# Side-chain replacements in a minibinder against a RidA family protein

A lone tyrosine is the only aromatic residue in this site on a RidA family protein from Micrococcaceae. It sits on a mostly helical surface with a mix of aliphatic, polar and charged side chains.

Target sequence: MSTSTGLSNIDVAGMTTDQSPFPSATRAGDFIFVSGQVSKDENKVLVGEGDIYAQTVQTLKNLEKVLAAYNLTLASVATTTVYINDAAMAGEYNRAWVDTFAGHRPSRATIVAPLLNDKLLVEVQATAWAGK

The starting design was an 84-residue minibinder: GPGGDGRPMTAAELEALFDAIAPVAINMRQPGPTPEQQARLEALRLQFMEFRRSNDNAHLDEFLAEARALVAEIERERREREAQ

Modelled complex:
């Protein structure tokens, strides 16, 4: 359902609610703007403390869970902005990325920045394409 | 069907796949695994990548069983060393 602005939000069960300050994603036409994902499981527990490979896999699992609400997979991701906590971890983050996307190569920017919780090593903000 | 016929993965199978790889990755990066165990962990990572590429459930049960058993073996040995 679109608002009067042509935007619609979704709250994926277990991730966001209508009381959250942001939705799981906002859709505008064929573009799906997914809120930043981090390495927390369905119980909001950090997965892979100290390990950016494990955190990247969990983060991308969470991204795909949001996309599944639109009947999409990671193959529909068009562009990404990625925040990592430490440049020294870039190699293992890239390995997890390649392994998880498995041949799909969305456009990407990677920035080194502190995250809101110092145990979070990676956050991914993605836009997916729902068109043909 | 019984025995995994190479069908597309269900949502539950994808969940299990993602949940199994995280402790494999953690143990690959920690001290403790022998060279043989490291080779087995790397093989599991490569199998994960193949499952992601194929979306095919053939041999998924074997992957999950090996990942869980190897991680448990490594973690038990680590606890035994720490208790000495």
């Amino acid at each position: 359902m679109s608002t009067s602005t042509g935007l619609s939000n979704i709250d994926v069960a277990g991730m966001t609610t209508d009381q959250s300050p942001f939705p799981s994603a906002t859709r505008a036409g064929d573009f799906i703007f997914v809120s930043g994902q981090v390495s927390k499981d369905e119980n909001k527990v950090l997965v892979g403390e100290g390990d950016i490979y494990a955190q990247t896999v969990q983060t991308l699992k969470n991204l795909e869970k949001v996309l599944a609400a639109y009947n999409l997979t990671l193959a529909s991701v068009a562009t990404t902005t990625v925040y990592i906590n430490d440049a020294a971890m870039a190699g293992e983050y890239n390995r997890a990325w390649v392994d998880t996307f498995a041949g799909h190569r969305p456009s990407r920017a990677t920035i080194v920045a502190p995250l809101l919780n110092d145990k979070l090593l990676v956050e991914v903000q993605a836009t997916a394409w729902a068109g043909k | 069907g019984p025995g995994g016929d190479g069908r597309p993965m269900t949502a539950a199978e994808l969940e299990a796949l993602f949940d199994a790889i995280a402790p494999v990755a953690i143990n690959m990066r920690q001290p403790g695994p022998t060279p043989e165990q490291q080779a087995r962990l790397e093989a599991l990572r490569l199998q994960f990548m193949e499952f992601r590429r194929s979306n095919d459930n053939a041999h998924l049960d074997e992957f999950l069983a090996e990942a869980r058993a190897l991680v448990a073996e490594i973690e038990r040995e680590r606890r035994e060393r720490e208790a000495q």

All structures and effects here were computed rather than measured, with each outcome reflecting how a predicted interface was rated. Each candidate carried one replacement in the binder and was compared with the current lead, initially the starting design.

## Candidate 1: F18W

F18, in binder helix 1, became a larger aromatic, tryptophan. Its original partners were unknown because the starting design could not be placed reliably on the target. The replacement was predicted to impair binding and was dropped. The placement stayed uncertain, so contacts could not explain why.

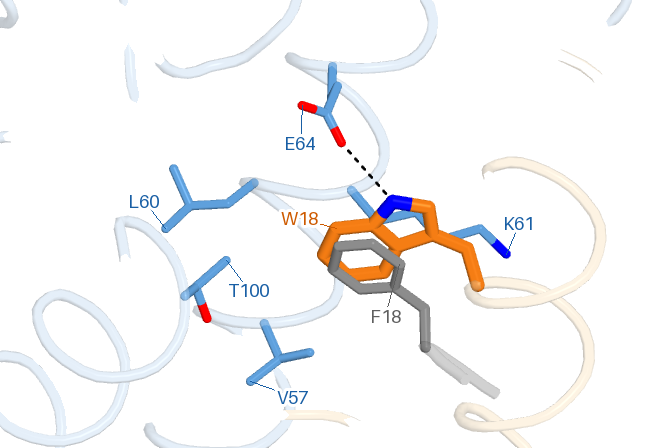
F18W near target V57, L60, K61, E64 and T100, with the old side chain in gray, the new one in orange and target residues in blue. Throughout, dashed lines are the polar contacts of just the one model drawn; a bond that most other predictions lack is treated as absent in the text.

## Candidate 2: R52Y

In binder helix 2, R52, whose contacts were likewise unknown, gave way to tyrosine. This was a predicted loss, and arginine stayed. Removing the positive charge may have mattered, but there was no dependable binding geometry to check that against.

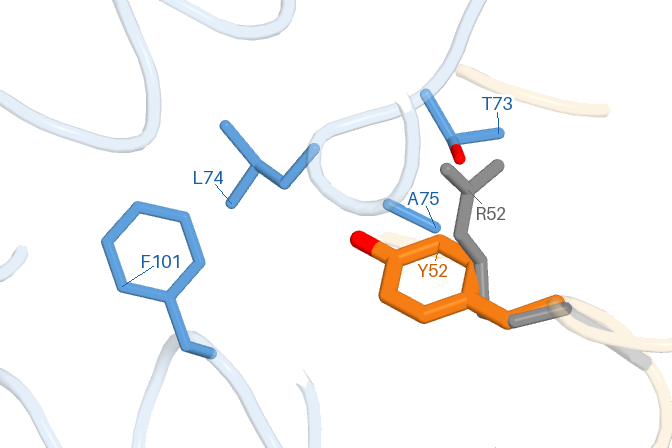
R52Y, with the old binder laid onto the new pose, near target T73, L74, A75 and F101.

## Candidate 3: R45L

Leucine put a shorter, nonpolar side chain in place of the binder's R45, a helix 2 residue with no established partners. It was expected to hurt and was set aside. The complex remained too ill-defined to suggest a cause.

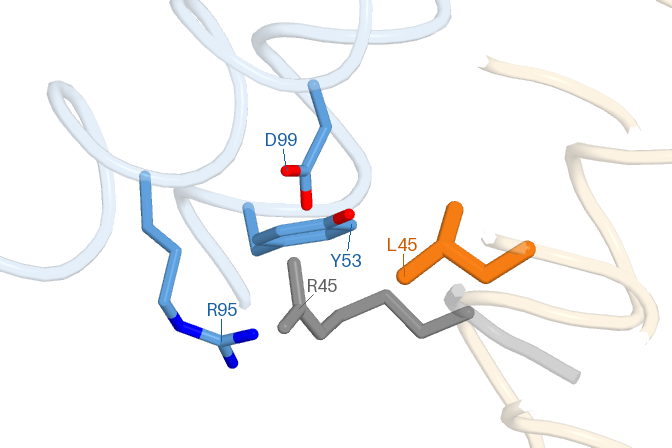
R45L with target Y53, R95 and D99.

## Candidate 4: R52K

The binder's R52, still without assigned contacts, was exchanged for lysine. The replacement was predicted to be neutral, and the current lead stood. No reliable pose emerged, though the contrast with tyrosine hinted that positive charge suited this position.

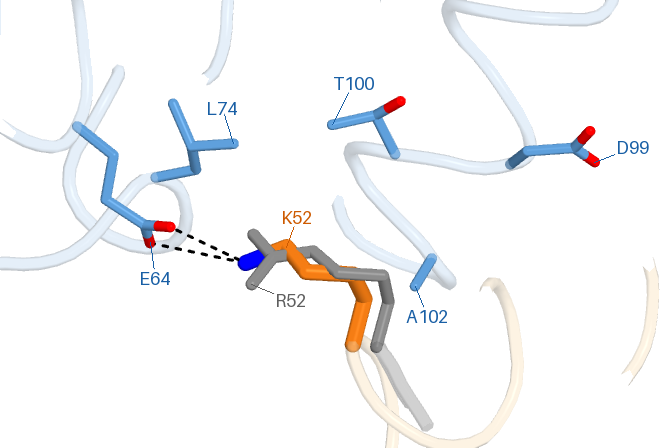
R52K with target E64, L74, D99, T100 and A102.

## Candidate 5: A22F

A22 in binder helix 1, its target neighbours uncertain, was enlarged to phenylalanine. The modelled interface deteriorated, so alanine was retained. The ring may have been too bulky, although neither placement was firm enough to show that.

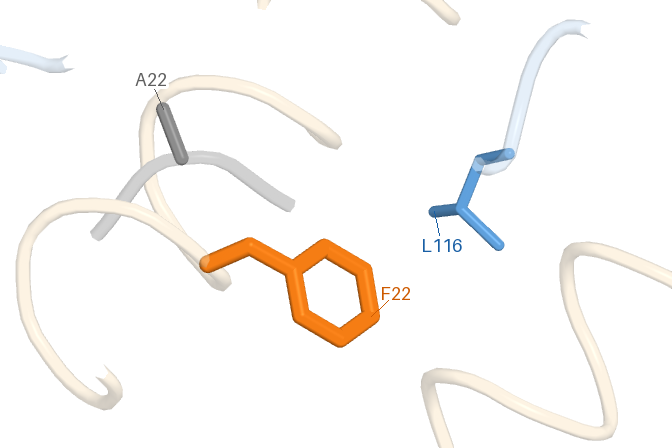
A22F, with the old binder superimposed on the new pose, beside target L116.

## Candidate 6: E42H

Histidine replaced the negatively charged E42 in binder helix 2, for which no contacts could be assigned. This was predicted to be deleterious and was not kept. With the binding mode unresolved, the reason remained open.

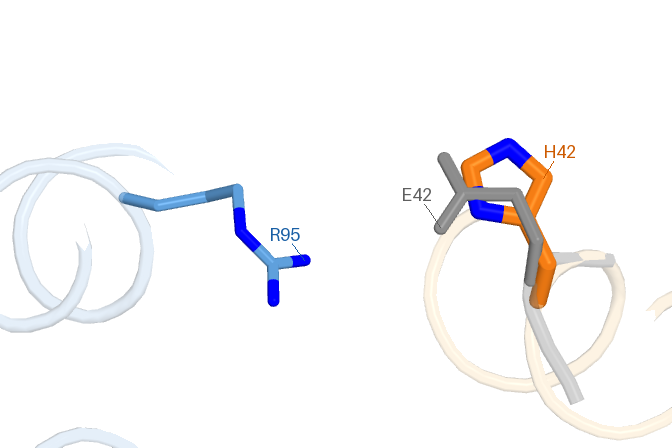
E42H with target R95.

## Candidate 7: M28D

The nonpolar M28 of binder helix 1, also without known partners, became aspartate. A predicted loss left the current lead in place, and the pose was again doubtful. Aspartate is a poorer helix former than methionine, which might have contributed.

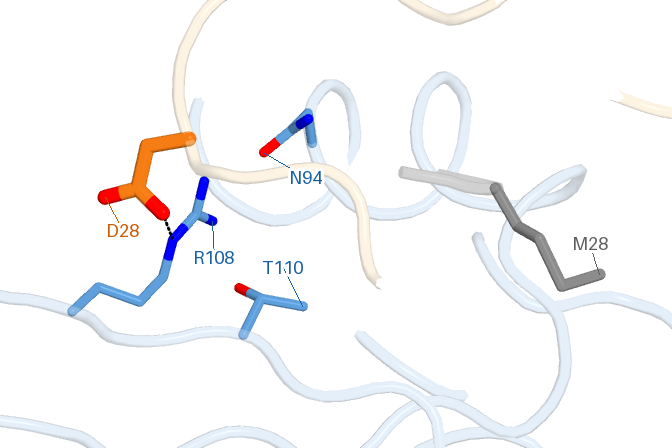
M28D, with the old binder overlaid on the new pose, near target N94, R108 and T110.

## Candidate 8: R52P

Proline took the place of the binder's R52, whose surroundings were still undefined. It was predicted to impair binding and was discarded. No contacts could be trusted, but proline removes both the charge and a backbone hydrogen-bond donor, so it plausibly disturbed helix 2.

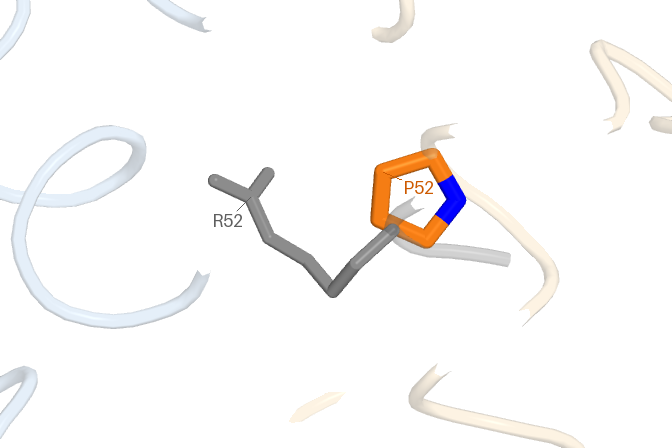
R52P, with the old binder laid onto the new pose and no target residue close enough to draw.

## Candidate 9: A25K

A25 in binder helix 1, with no dependable contacts of its own, became a long, positively charged lysine. The replacement was expected to hurt and went no further. The binder's position was too uncertain to explain the result.

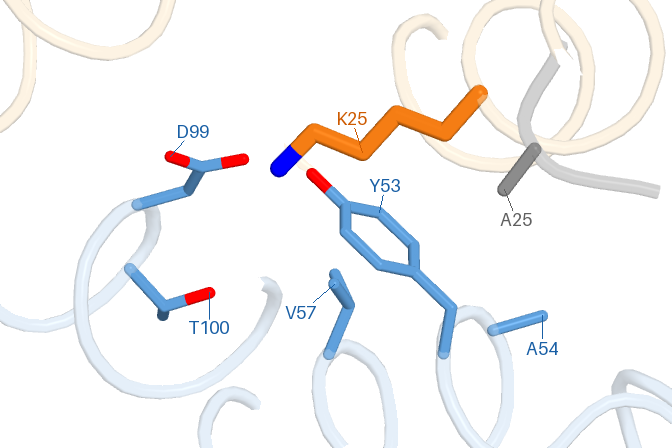
A25K with target Y53, A54, V57, D99 and T100.

## Candidate 10: L14R

L14 in binder helix 1, another residue without identifiable partners, became arginine. The modelled interface improved greatly, and this candidate became the current lead.

The binder now had a well-defined pose, in which R14 formed a salt bridge with target E64. Leucine cannot pair with a carboxylate, whereas arginine has both the charge and the reach. That pairing probably helped fix helix 1 in one position on the target.

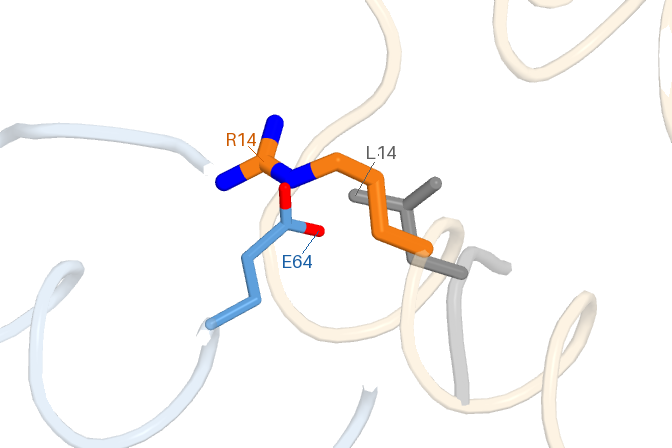
L14R with target E64.

## Candidate 11: A22I

The binder's A22, which only grazed target V47 and A54 in the current lead, was replaced by isoleucine. The result was a large predicted gain, and A22I was carried forward with L14R.

I22 settled against target V57 and Q58. Elsewhere, binder R14 gained contact with target T73, and binder R29 with target D51. The branched hydrocarbon likely filled space that a methyl group left empty. The earlier loss with phenylalanine suggested that shape mattered as well as hydrophobicity, although that candidate lacked R14.

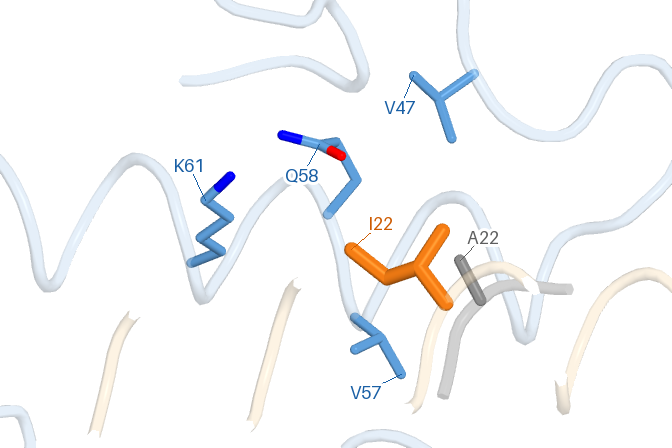
A22I with target V47, V57, Q58 and K61.

## Candidate 12: R29P

Proline replaced R29 in binder helix 1. The arginine had rested against target D51 and E92 and formed salt bridges with both, while also lying near the positive charge of target R95. The modelled interface fared about the same, and R29 was retained.

P29 made only marginal contact with target D51, while binder A25 gained packing against target A54. Relief of the repulsion and this added contact may have offset the lost salt bridges. Surface ion pairs often contribute less than their appearance suggests, because water competes for both partners.

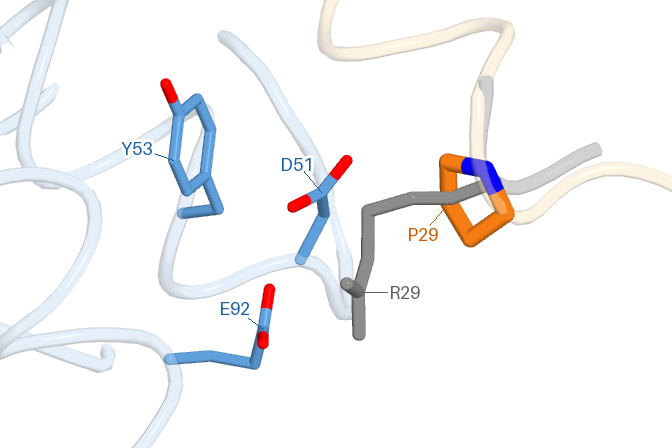
R29P with target D51, Y53 and E92.

## Candidate 13: I26Y

I26 in binder helix 1, which lay against target G48 and A54, became tyrosine. This was predicted to be strongly deleterious and was rejected.

Y26 merely brushed target G48, E49 and D51, and binder R29 lost its packing against target D51. A compact aliphatic group can sit close to glycine and alanine, and the long, rigid ring apparently could not reproduce that fit beside the target loop.

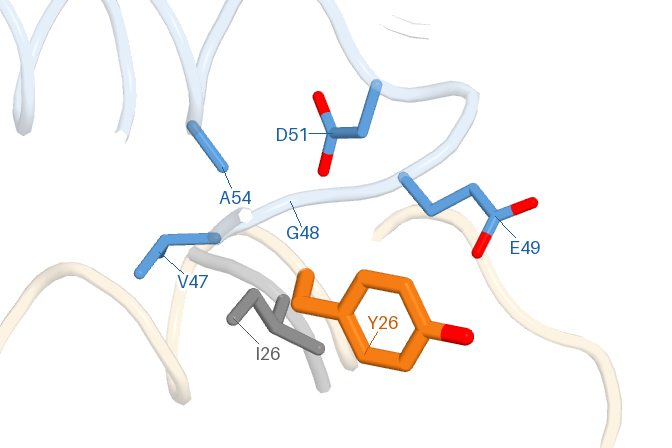
I26Y with target V47, G48, E49, D51 and A54.

## Candidate 14: I21F

Phenylalanine replaced I21, a binder helix 1 residue that scarcely reached target V57. The replacement was predicted to improve binding, and it joined L14R/A22I in the current lead.

F21 packed against both Y53 and V57 of the target, so the ring probably spanned a gap that isoleucine could not. There were shifts elsewhere: binder F18 lost contact with target L60, binder F48 lost contact with target D99, and binder R45 was no longer close to the like-charged target R95. Easing that repulsion may also have helped.

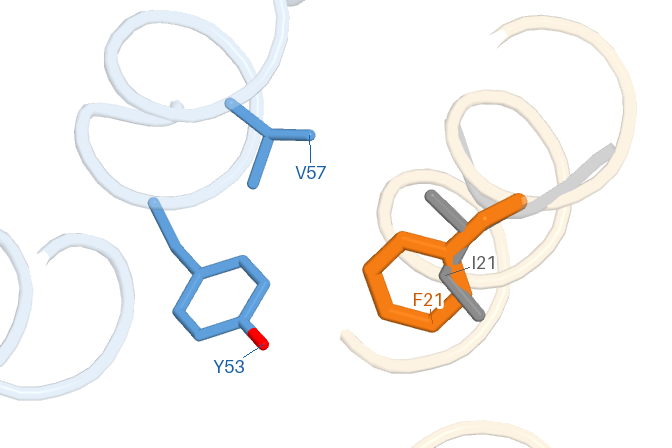
I21F with target Y53 and V57.

## Candidate 15: R52W

Tryptophan was substituted for R52 in binder helix 2. In the current lead, this arginine formed a salt bridge with target E64, lay against target T100 and hydrogen-bonded to that threonine's backbone. The modelled interface deteriorated sharply, so arginine stayed.

W52 contacted target L74 and T100 but made neither polar interaction. Binder R14, F18 and F48 gained packing against target E64, L60 and D99, respectively, which did not make up the difference. Charge seemed to matter more than bulk here, consistent with lysine being neutral and tyrosine and proline being deleterious in the earlier predictions.

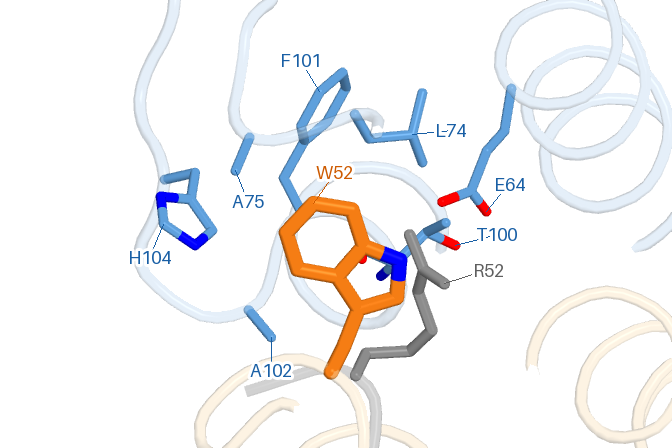
R52W with target E64, L74, T100 and their neighbours.

## Candidate 16: I22W

The binder's I22, nestled against target V57 and Q58, became tryptophan. This brought a large predicted loss, and the current lead was unchanged.

W22 lay against target V47 instead. The salt bridge from binder E15 to target K61 disappeared, as did the packing of binder R29 against target D51, although binder I26 gained contact with target A54. Taken with A22F, the result suggested a space that suited a medium aliphatic side chain but accommodated aromatic rings poorly.

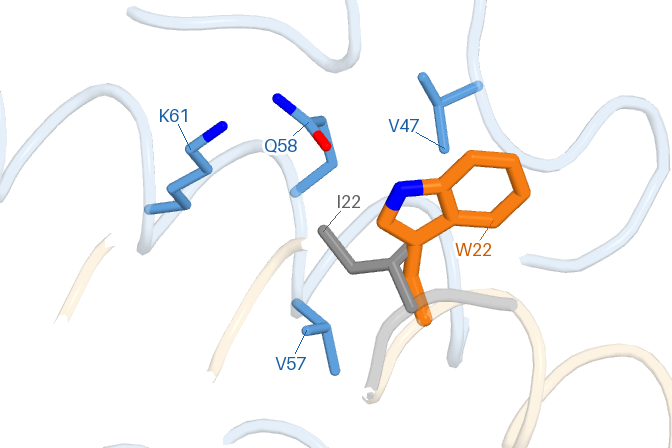
I22W with target V47, V57, Q58 and K61.

## Candidate 17: M49I

M49 in binder helix 2, which touched target D99, was changed to isoleucine. The replacement was predicted to be neutral and was not adopted.

I49 kept the contact with target D99, while binder R29 no longer packed against target D51. Either nonpolar side chain seemed adequate at position 49, perhaps because resting beside an aspartate demanded no precise shape.

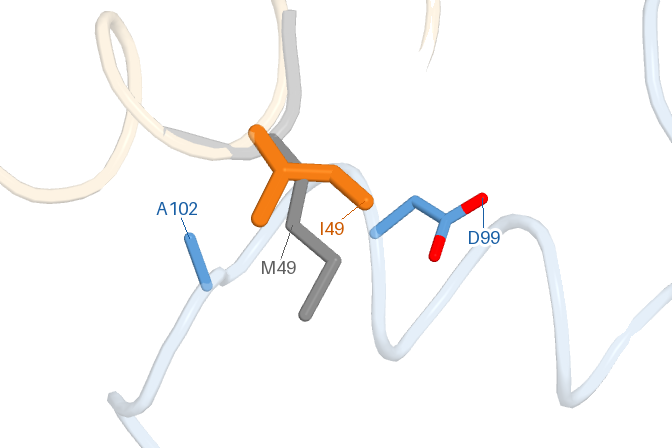
M49I with target D99 and A102.

## What this target wants from a binder

The best design overall was L14R/I21F/A22I, with a confidently modelled interface and a large predicted gain over the start.

Final sequence: GPGGDGRPMTAAEREALFDAFIPVAINMRQPGPTPEQQARLEALRLQFMEFRRSNDNAHLDEFLAEARALVAEIERERREREAQ

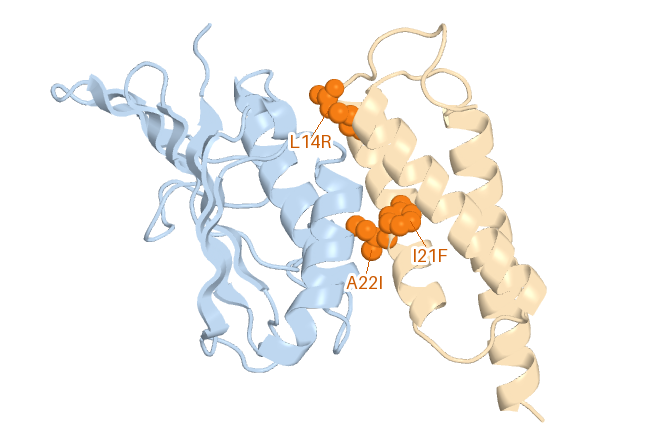
The whole final complex, with the target in pale blue, the binder in pale orange and the side chains that differ from the start as orange spheres.

The predictions favored a hydrophobic face on binder helix 1, centred on target V57. It comprised an aromatic at 21 reaching target Y53, a medium branched side chain at 22 against target V57 and Q58, and a compact aliphatic at 26 beside target G48. Binder F18 added contacts with target V57, K61 and T100, and the small A25 lay against target Y53.

Beside that face, the predictions favored positive charge at binder positions 14 and 52, where both arginines paired with target E64. Binder R45 paired with target D99, and binder E15 and D19 with target K61, though those two binder acids were never varied. Binder positions 29 and 49 each tolerated the one alternative tried.

The clearest things to avoid, according to the predictions, were aromatic rings at binder positions 22, 26 and 52, and loss of the positive charge at 52. F18W, A25K, M28D, E42H and R45L were also disfavored, but only in a binder with no reliable pose, so they said less about the final interface.